# A nanobody against the strands of a Periweissella thioesterase

The target was a thioesterase family protein from Periweissella, or possibly one domain of it. The site lay mostly on its β-strands, where nonpolar and aromatic side chains mingle with polar ones, and took in a bit of loop near the N-terminus.

Target sequence: MIAIGTQNKLSLTVTLADTAVTFKSGSLPVLATPRLIALCEEAACQLIESTLENQQTTVGTLINVQHLAASPIGQTVTVTCTLIAHKDRKFQFAIEAIDAQQVVAQGYHERVLVDADKFMKKISDK

Starting nanobody: DVQLVESGGGLVQPGGSLRLSCAASESIFSIFTLAWYRQGPGEQRELVAVILLDGRTFYADSVKGRFTISRDNAKNMVYLLMSNLRPEDTAVYYCNRIPPGPWGQGTQVTVSS

Co-folded model of the target and the binder:
């Protein structure tokens, strides 16, 4: 079983495609908040990937992240995702993102384990 | 570079209570998720309790229901209230941010008759 306190890090060097202007989430050529959030989710998925059986995946159910500093094109941002609780099918994570200068984000994320086929069938039968 | 200072450890009987304190610099306290870890004799350091900036708390299964982490924003303090202590809670307790920065000296908690 995966231990509480286990971590994963994932980095992104900001390109034009990653910016708020491109995501339509702002007008400046800085890392878009939704792109940072996606990086946070990706880091969480990677962290728990080894605990999943062949038909299992997780779905994100809550993301609460403060984006504290802007990162311009060319800046590398590193997310650290830490497992802080795991009970039944729920995984809970602490999130931090940094660059060479400062902390750029801080927050919390939840994911829930599901069977991929059963989950998709349930949605399709609606 | 010591930005987190632990205190409040001591000798306590099984079933007893103890409150640990962690003094943090304003920059650490206001930015990072804070946590208590512990390391028993011959063991690896383990995460025990977590408090987020928004005040949400999380606990290792071994201490859930017995330990309470809290924060005092006015004093930049984090506390760990330990109740119903058991011999297996004997450890050096450390306060740190998540992810961890440099470790302090910690504070020894010994649960013994």
């Amino acid at each position: 079983m995966i231990a509480i306190g286990t971590q994963n890090k994932l980095s992104l060097t900001v390109t034009l495609a990653d910016t708020a202007v491109t995501f339509k989430s702002g007008s400046l050529p800085v890392l878009a908040t939704p792109r940072l959030i996606a990086l946070c989710e990706e880091a969480a998925c990677q962290l728990i990937e080894s605990t999943l059986e062949n038909q299992q995946t997780t779905v994100g159910t809550l993301i609460n992240v403060q984006h504290l500093a802007a990162s311009p094109i060319g800046q590398t941002v590193t997310v650290t995702c830490t497992l802080i609780a795991h009970k039944d099918r729920k995984f809970q994570f602490a999130i931090e993102a940094i660059d060479a200068q400062q902390v750029v984000a801080q927050g919390y994320h939840e994911r829930v384990l599901v069977d991929a086929d059963k989950f998709m069938k349930k949605i399709s039968d609606k | 570079d010591v930005q987190l200072v632990e205190s409040g450890g001591g000798l306590v009987q099984p079933g007893g209570s103890l409150r640990l304190s962690c003094a943090a610099s304003e920059s650490i306290f206001s930015i990072f998720t804070l946590a208590w870890y512990r390391q028993g004799p011959g063991e690896q350091r383990e995460l025990v309790a977590v408090i987020l900036l928004d005040g949400r708390t999380f606990y290792a299964d071994s201490v859930k229901g017995r330990f309470t982490i809290s924060r005092d924003n006015a004093k930049n303090m984090v506390y760990l209230l330990m109740s119903n202590l058991r011999p297996e809670d004997t450890a050096v307790y450390y306060c740190n941010r998540i992810p961890p920065g440099p470790w302090g000296q910690g504070t020894q908690v010994t649960v013994s008759s």

Every structure here was a prediction, and every effect on binding was computed from those structures, not measured. Numbering runs sequentially along each chain and follows no antibody scheme.

The nanobody began with CDR2 over the target's I84 and Y108, CDR1 against its V103 and E96, and CDR3 on its T80, T82 and E96. Each mutant was built on the running best, initially this starting design, and compared with it. Mutations always refer to the binder.

## CDR2 and the flanking loops

The first mutant was F58->Y, in CDR2, where the phenylalanine lay against the target's I84, A85, Q92 and Y108. This binder was predicted to bind less avidly than the running best. No reliable pose emerged, so its contacts could not be read. Tyrosine adds only a hydroxyl, which may have been costly to bury without a hydrogen-bonding partner.

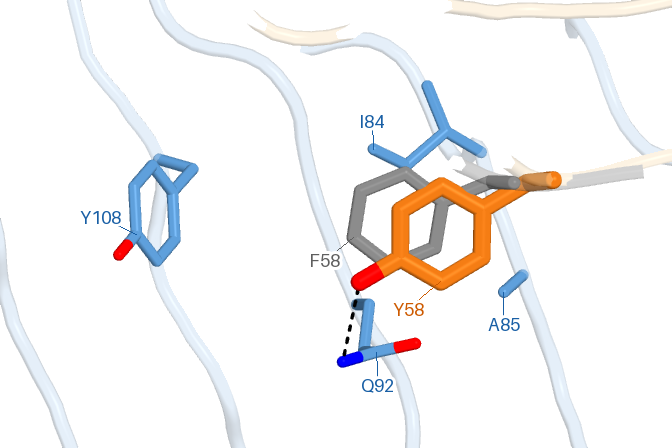
F58->Y beside the target's I84, A85, Q92 and Y108, with the old side chain gray, the new one orange and target residues blue. In every panel, a dashed line is a polar contact in that particular model; the text follows the consensus of the predictions, so the two can differ.

I31->Y + P100->V changed two loops. I31 in CDR1 rested on the target's V103, while P100 in CDR3 only grazed its Q7. According to the structural model, the pair decreased binding, and the nanobody's placement became uncertain. A bulkier residue at 31 or the loss of proline's rigidity could have been responsible, but the two were not tested apart.

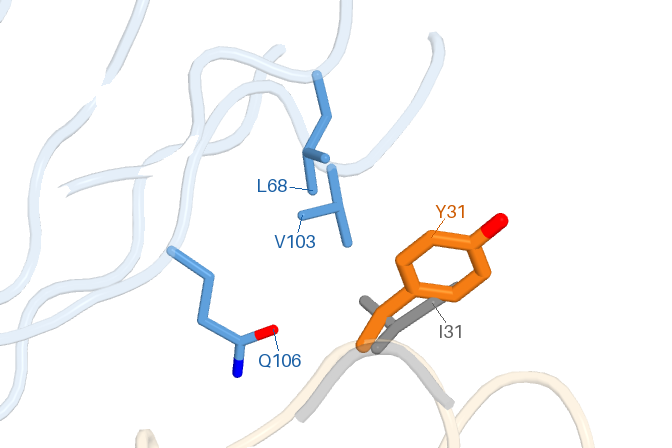
I31->Y with the target's L68, V103 and Q106.

V50->N replaced a CDR2 valine that sat against the target's I84. When it was modeled, the complex was destabilized and had no dependable pose. An isoleucine side chain offers an amide no hydrogen bonds, so asparagine probably gave up water there for little return.

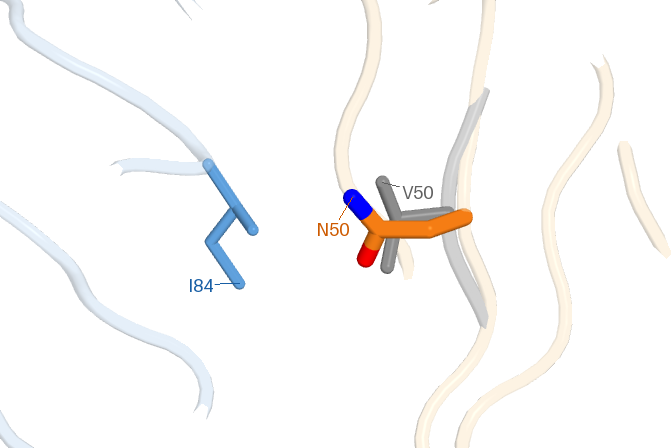
V50->N, laid onto the earlier design's pose, with the target's I84.

F58->N returned to the ring covering the target's I84, A85, Q92 and Y108. This binder was expected to bind less avidly than the running best, and it could not be docked with confidence. Asparagine is smaller and more polar than phenylalanine. Together with the tyrosine result, this suggested that the patch preferred a wholly nonpolar ring.

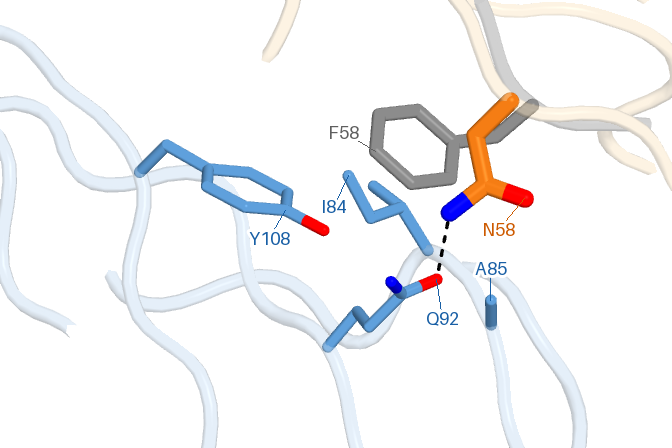
F58->N with the target's I84, A85, Q92 and Y108.

## CDR3 near T82 and CDR2 near Y108

I98->V shortened a CDR3 side chain that leaned on the target's T82. According to the structural model, it increased binding, and the mutant became the running best. Valine kept the T82 contact, so no new partner explained the gain. Perhaps shedding one carbon let the loop sit more comfortably while preserving a branched, nonpolar surface.

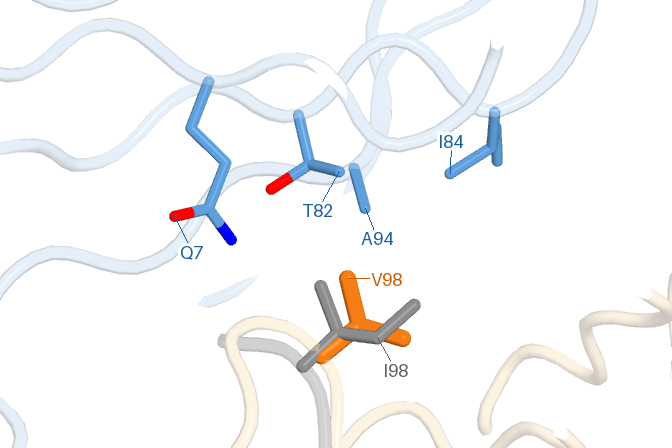
I98->V with the target's Q7, T82, I84 and A94.

L52->F altered the CDR2 leucine that lay on the target's Y108. When it was modeled, the complex was strongly destabilized, with no trustworthy pose. Placing a ring beside a tyrosine can look attractive, but rings need room and a suitable angle, and this one may have had neither.

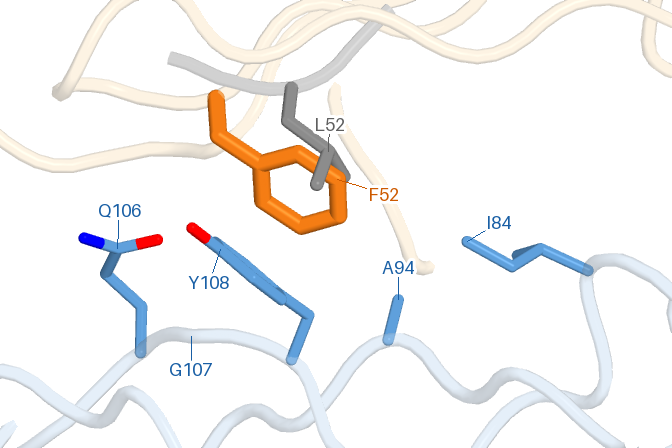
L52->F with the target's I84, A94, Q106, G107 and Y108.

L52->G + L53->V trimmed two CDR2 leucines, which touched the target's Y108 and Q106, respectively. This binder was predicted to bind far less avidly than the running best, and its position was unresolved. Glycine removes the side chain and loosens the backbone, while valine shortens the reach. Either could have weakened the loop's fit.

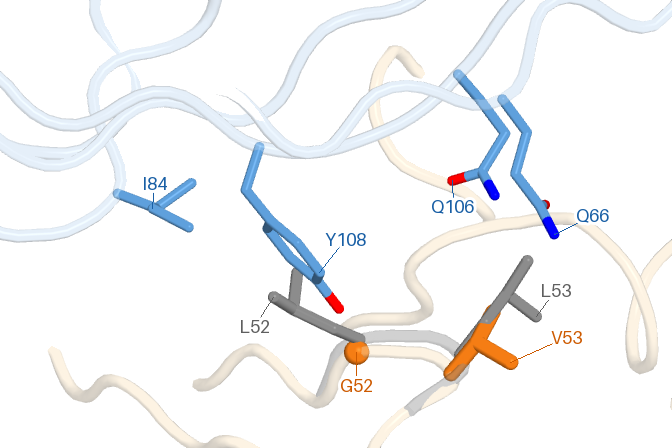
L52->G + L53->V with the target's Q66, I84, Q106 and Y108.

## The T80 and E96 patch and the I84 patch

P99->L replaced the CDR3 proline nestled against the target's T80 and E96. According to the structural model, binding decreased sharply, and no convincing complex formed. Leucine may have been too large for the space, and it offered nothing polar to the neighboring carboxylate.

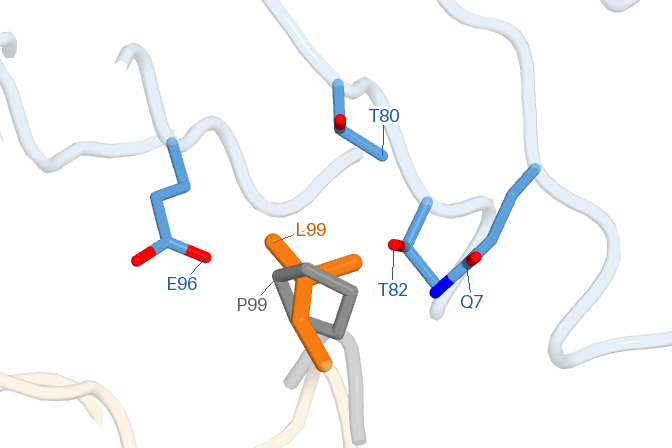
P99->L with the target's Q7, T80, T82 and E96.

F58->Y was then tried on the V98 background, where the phenylalanine still met the target's I84, A85, Q92 and Y108. When it was modeled, the complex was greatly destabilized and again lacked a reliable pose. The apparent intolerance of the hydroxyl thus held with either residue at binder position 98.

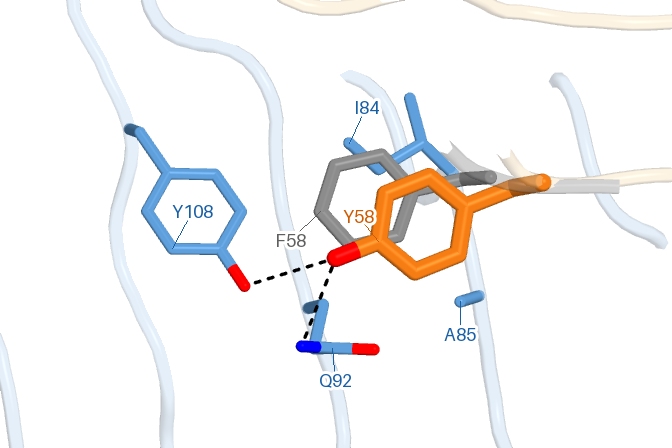
F58->Y with the target's I84, A85, Q92 and Y108.

F29->S + P99->T paired a CDR1 residue that had no consistent target contact with the proline on the target's T80 and E96. This binder was expected to bind more avidly than the running best, and both mutations were carried forward. T99 kept proline's two partners and added a hydrogen bond to the target's E96, as a compact polar residue well might.

S29 made no steady contact either, yet CDR1's contacts shifted. The backbone of the binder's S30 gained a hydrogen bond to the target's Q106, and its F32 left the target's V103 for Q106 and G107. The binder's L53 lost its contact with that glutamine. Either mutation, or both, could have produced the gain.

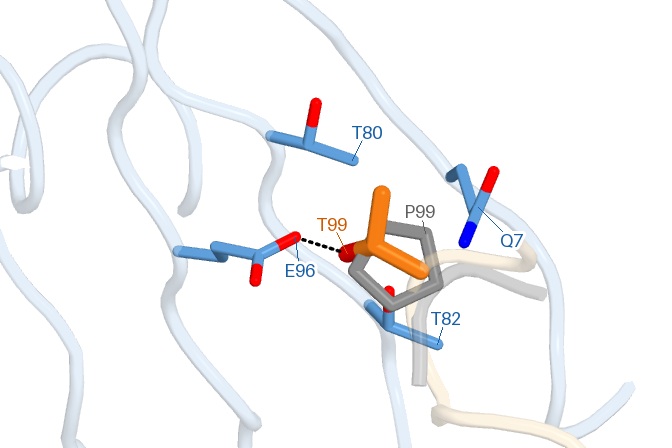
P99->T with the target's Q7, T80, T82 and E96.

## Around the target's A94

V98->Y changed a valine that by now touched the target's T82 and A94 and hydrogen-bonded through its backbone to Q7. According to the structural model, binding decreased greatly, leaving no credible pose. If even isoleucine was a little large here, tyrosine probably could not fit without displacing CDR3.

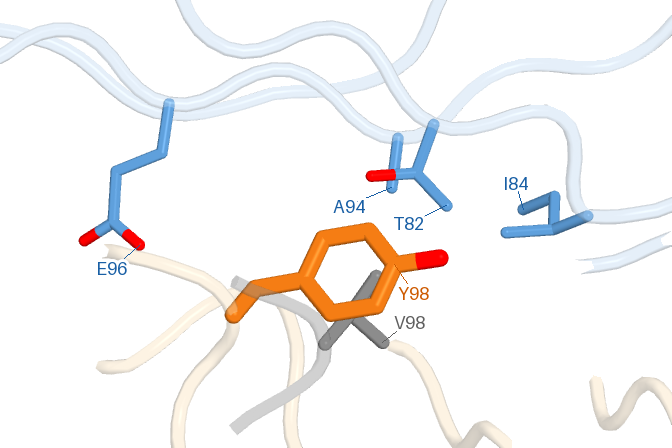
V98->Y with the target's T82, I84, A94 and E96.

T33->A altered a CDR1 threonine that only brushed the target's A94 and G107. When it was modeled, the complex was greatly stabilized, and this mutant became the running best. A33 just grazed the target's A94, and the binder's V98 lost its contact with that residue, so the contacts did not explain the gain. Removing a hydroxyl and a methyl may have relieved crowding or spared a polar group from burial.

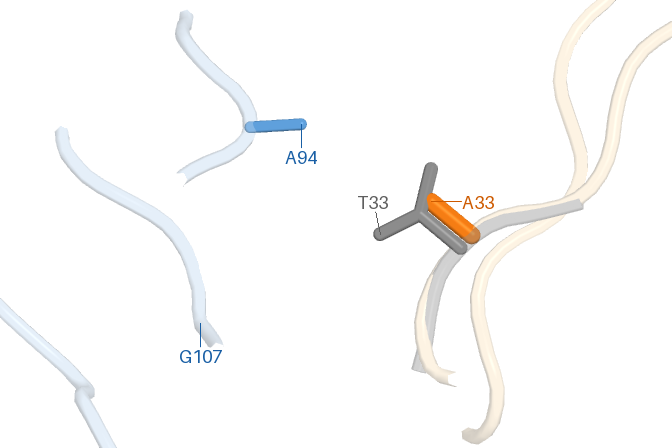
T33->A with the target's A94 and G107.

L52->F + T57->A changed two CDR2 residues. L52 now only skimmed the target's I84 and Y108, and T57 had no lasting contact. This binder was predicted to bind far less avidly than the running best.

F52 settled against the target's I84, A94 and Y108, the binder's F58 picked up the target's Q92, and A57 stayed clear. However, the binder's S30 lost its hydrogen bond to the target's Q106, and T99 lost its packing on the target's E96. The ring may have gained local contact by levering other loops away. That fitted the earlier result for L52->F alone, though a contribution from A57 could not be excluded.

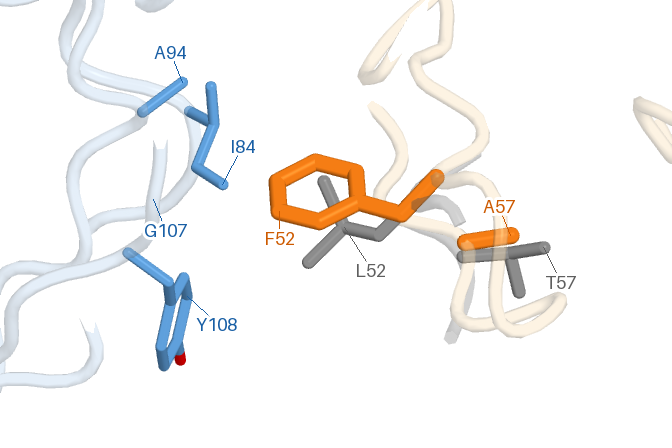
L52->F + T57->A with the target's I84, A94, G107 and Y108.

## Across the three binding loops

F32->Y + T99->Y introduced two tyrosines. F32 in CDR1 lay along the target's Q106, G107 and Y108, and T99 in CDR3 met its T80 and E96. According to the structural model, the pair decreased binding substantially.

Y32 kept the target's Q106 and G107 but lost Y108. Y99 touched the target's T80, A94, I95 and E96 and hydrogen-bonded to the backbone of the last three. More contacts evidently did not guarantee a better predicted complex. Bulk at 99 may have been costly, as suspected for leucine, but the change at 32 could equally have been to blame.

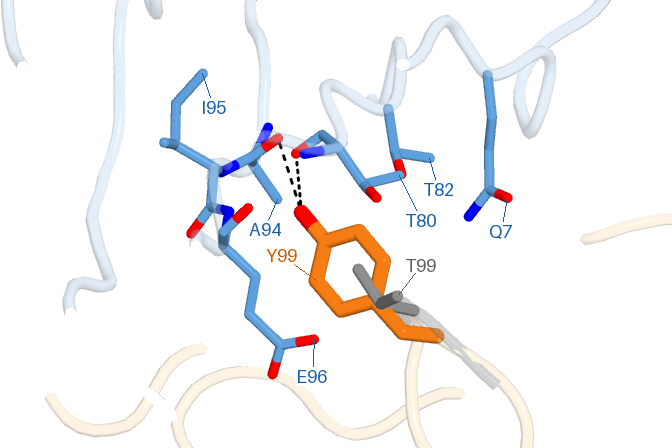
T99->Y with the target's Q7, T80, T82, A94, I95 and E96.

R56->M + F58->V changed CDR2 where R56 lay on the target's Y108 and F58 on its I84 and A85. When the pair was modeled, the complex was severely destabilized, with no settled pose. Methionine removed a positive charge that had formed a salt bridge with the target's E110 in the starting design, and valine supplied less surface than the ring. Both were plausible costs, and they could not be separated.

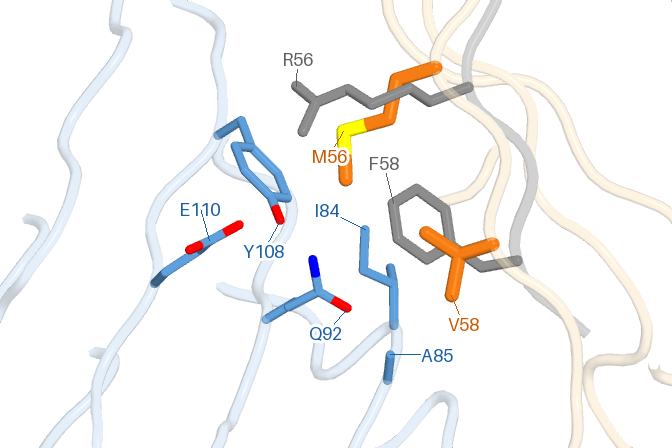
R56->M + F58->V with the target's I84, A85, Q92, Y108 and E110.

V98->A shrank the CDR3 valine that rested on the target's T82 and made a backbone hydrogen bond to its Q7. This binder was expected to bind less avidly than the running best. Alanine only brushed those two residues, and the hydrogen bond was gone. Valine seemed to be the best-matched size tried, filling the space without crowding it.

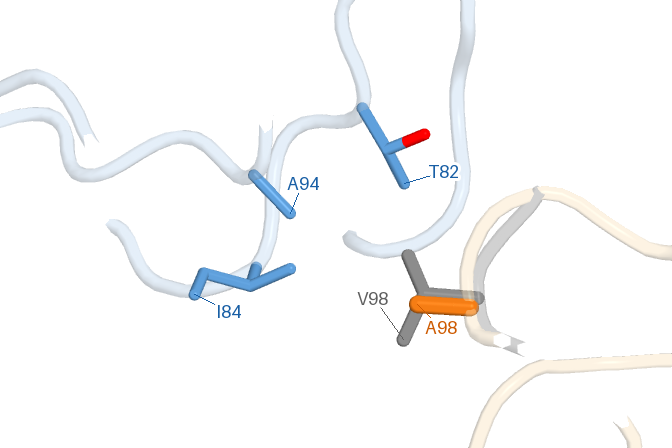
V98->A with the target's T82, I84 and A94.

F32->P replaced the CDR1 ring spread over the target's Q106, G107 and Y108. According to the structural model, binding decreased steeply, and the pose became indeterminate. Glycine leaves a strand exposed to a flat ring, a role proline could hardly fill. Proline may also have bent the loop.

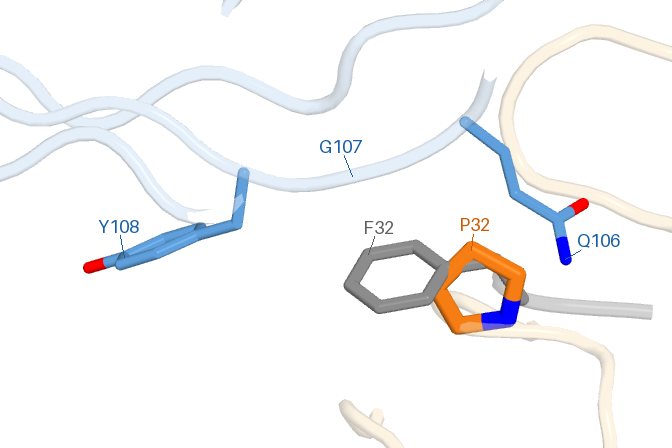
F32->P with the target's Q106, G107 and Y108.

## What the target wants from a binder

The best design overall carried F29->S + T33->A + I98->V + P99->T. It had a confidently modeled interface and was predicted to bind far better than the starting nanobody.

Final nanobody: DVQLVESGGGLVQPGGSLRLSCAASESISSIFALAWYRQGPGEQRELVAVILLDGRTFYADSVKGRFTISRDNAKNMVYLLMSNLRPEDTAVYYCNRVTPGPWGQGTQVTVSS

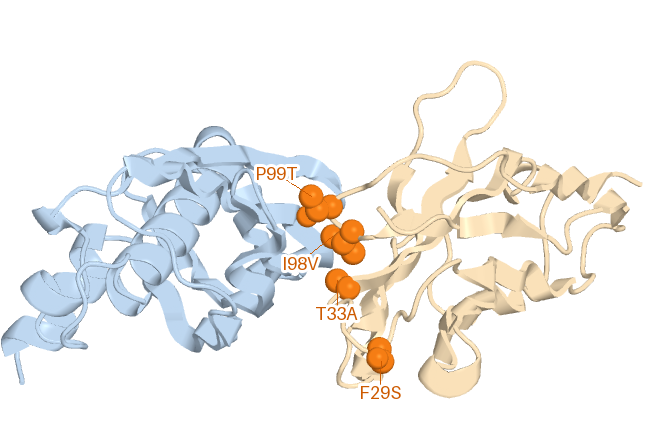
The whole final complex, with the target pale blue, the binder pale orange and side chains that differ from the start as orange spheres.

The predictions favored nonpolar cover for the target's I84 and A85, supplied by the binder's V50 and F58. They also favored the binder's F32 along the target's Q106 to Y108, with R56 against that tyrosine and the S30 backbone bonded to the glutamine. The framework's L47 and A60 met the target's I4, though neither was varied.

In CDR3, the favored arrangement was valine at 98, touching the target's T82 and bonding through its backbone to Q7, and compact threonine at 99 against the target's T80 and E96. Threonine arrived together with S29, and its hydrogen bond did not persist in the final model. The binder's R97, never mutated, formed a salt bridge with the target's E96.

Small size was favored at binder position 33, where alanine brought a large predicted gain by itself, and leucine remained the preferred residue at 52. The predictions argued against polar replacements at 50 and 58, phenylalanine at 52, bulk at 98 and 99, alanine at 98 and proline at 32. Overall, they favored a close fit of all three loops over extra contacts from any one large side chain.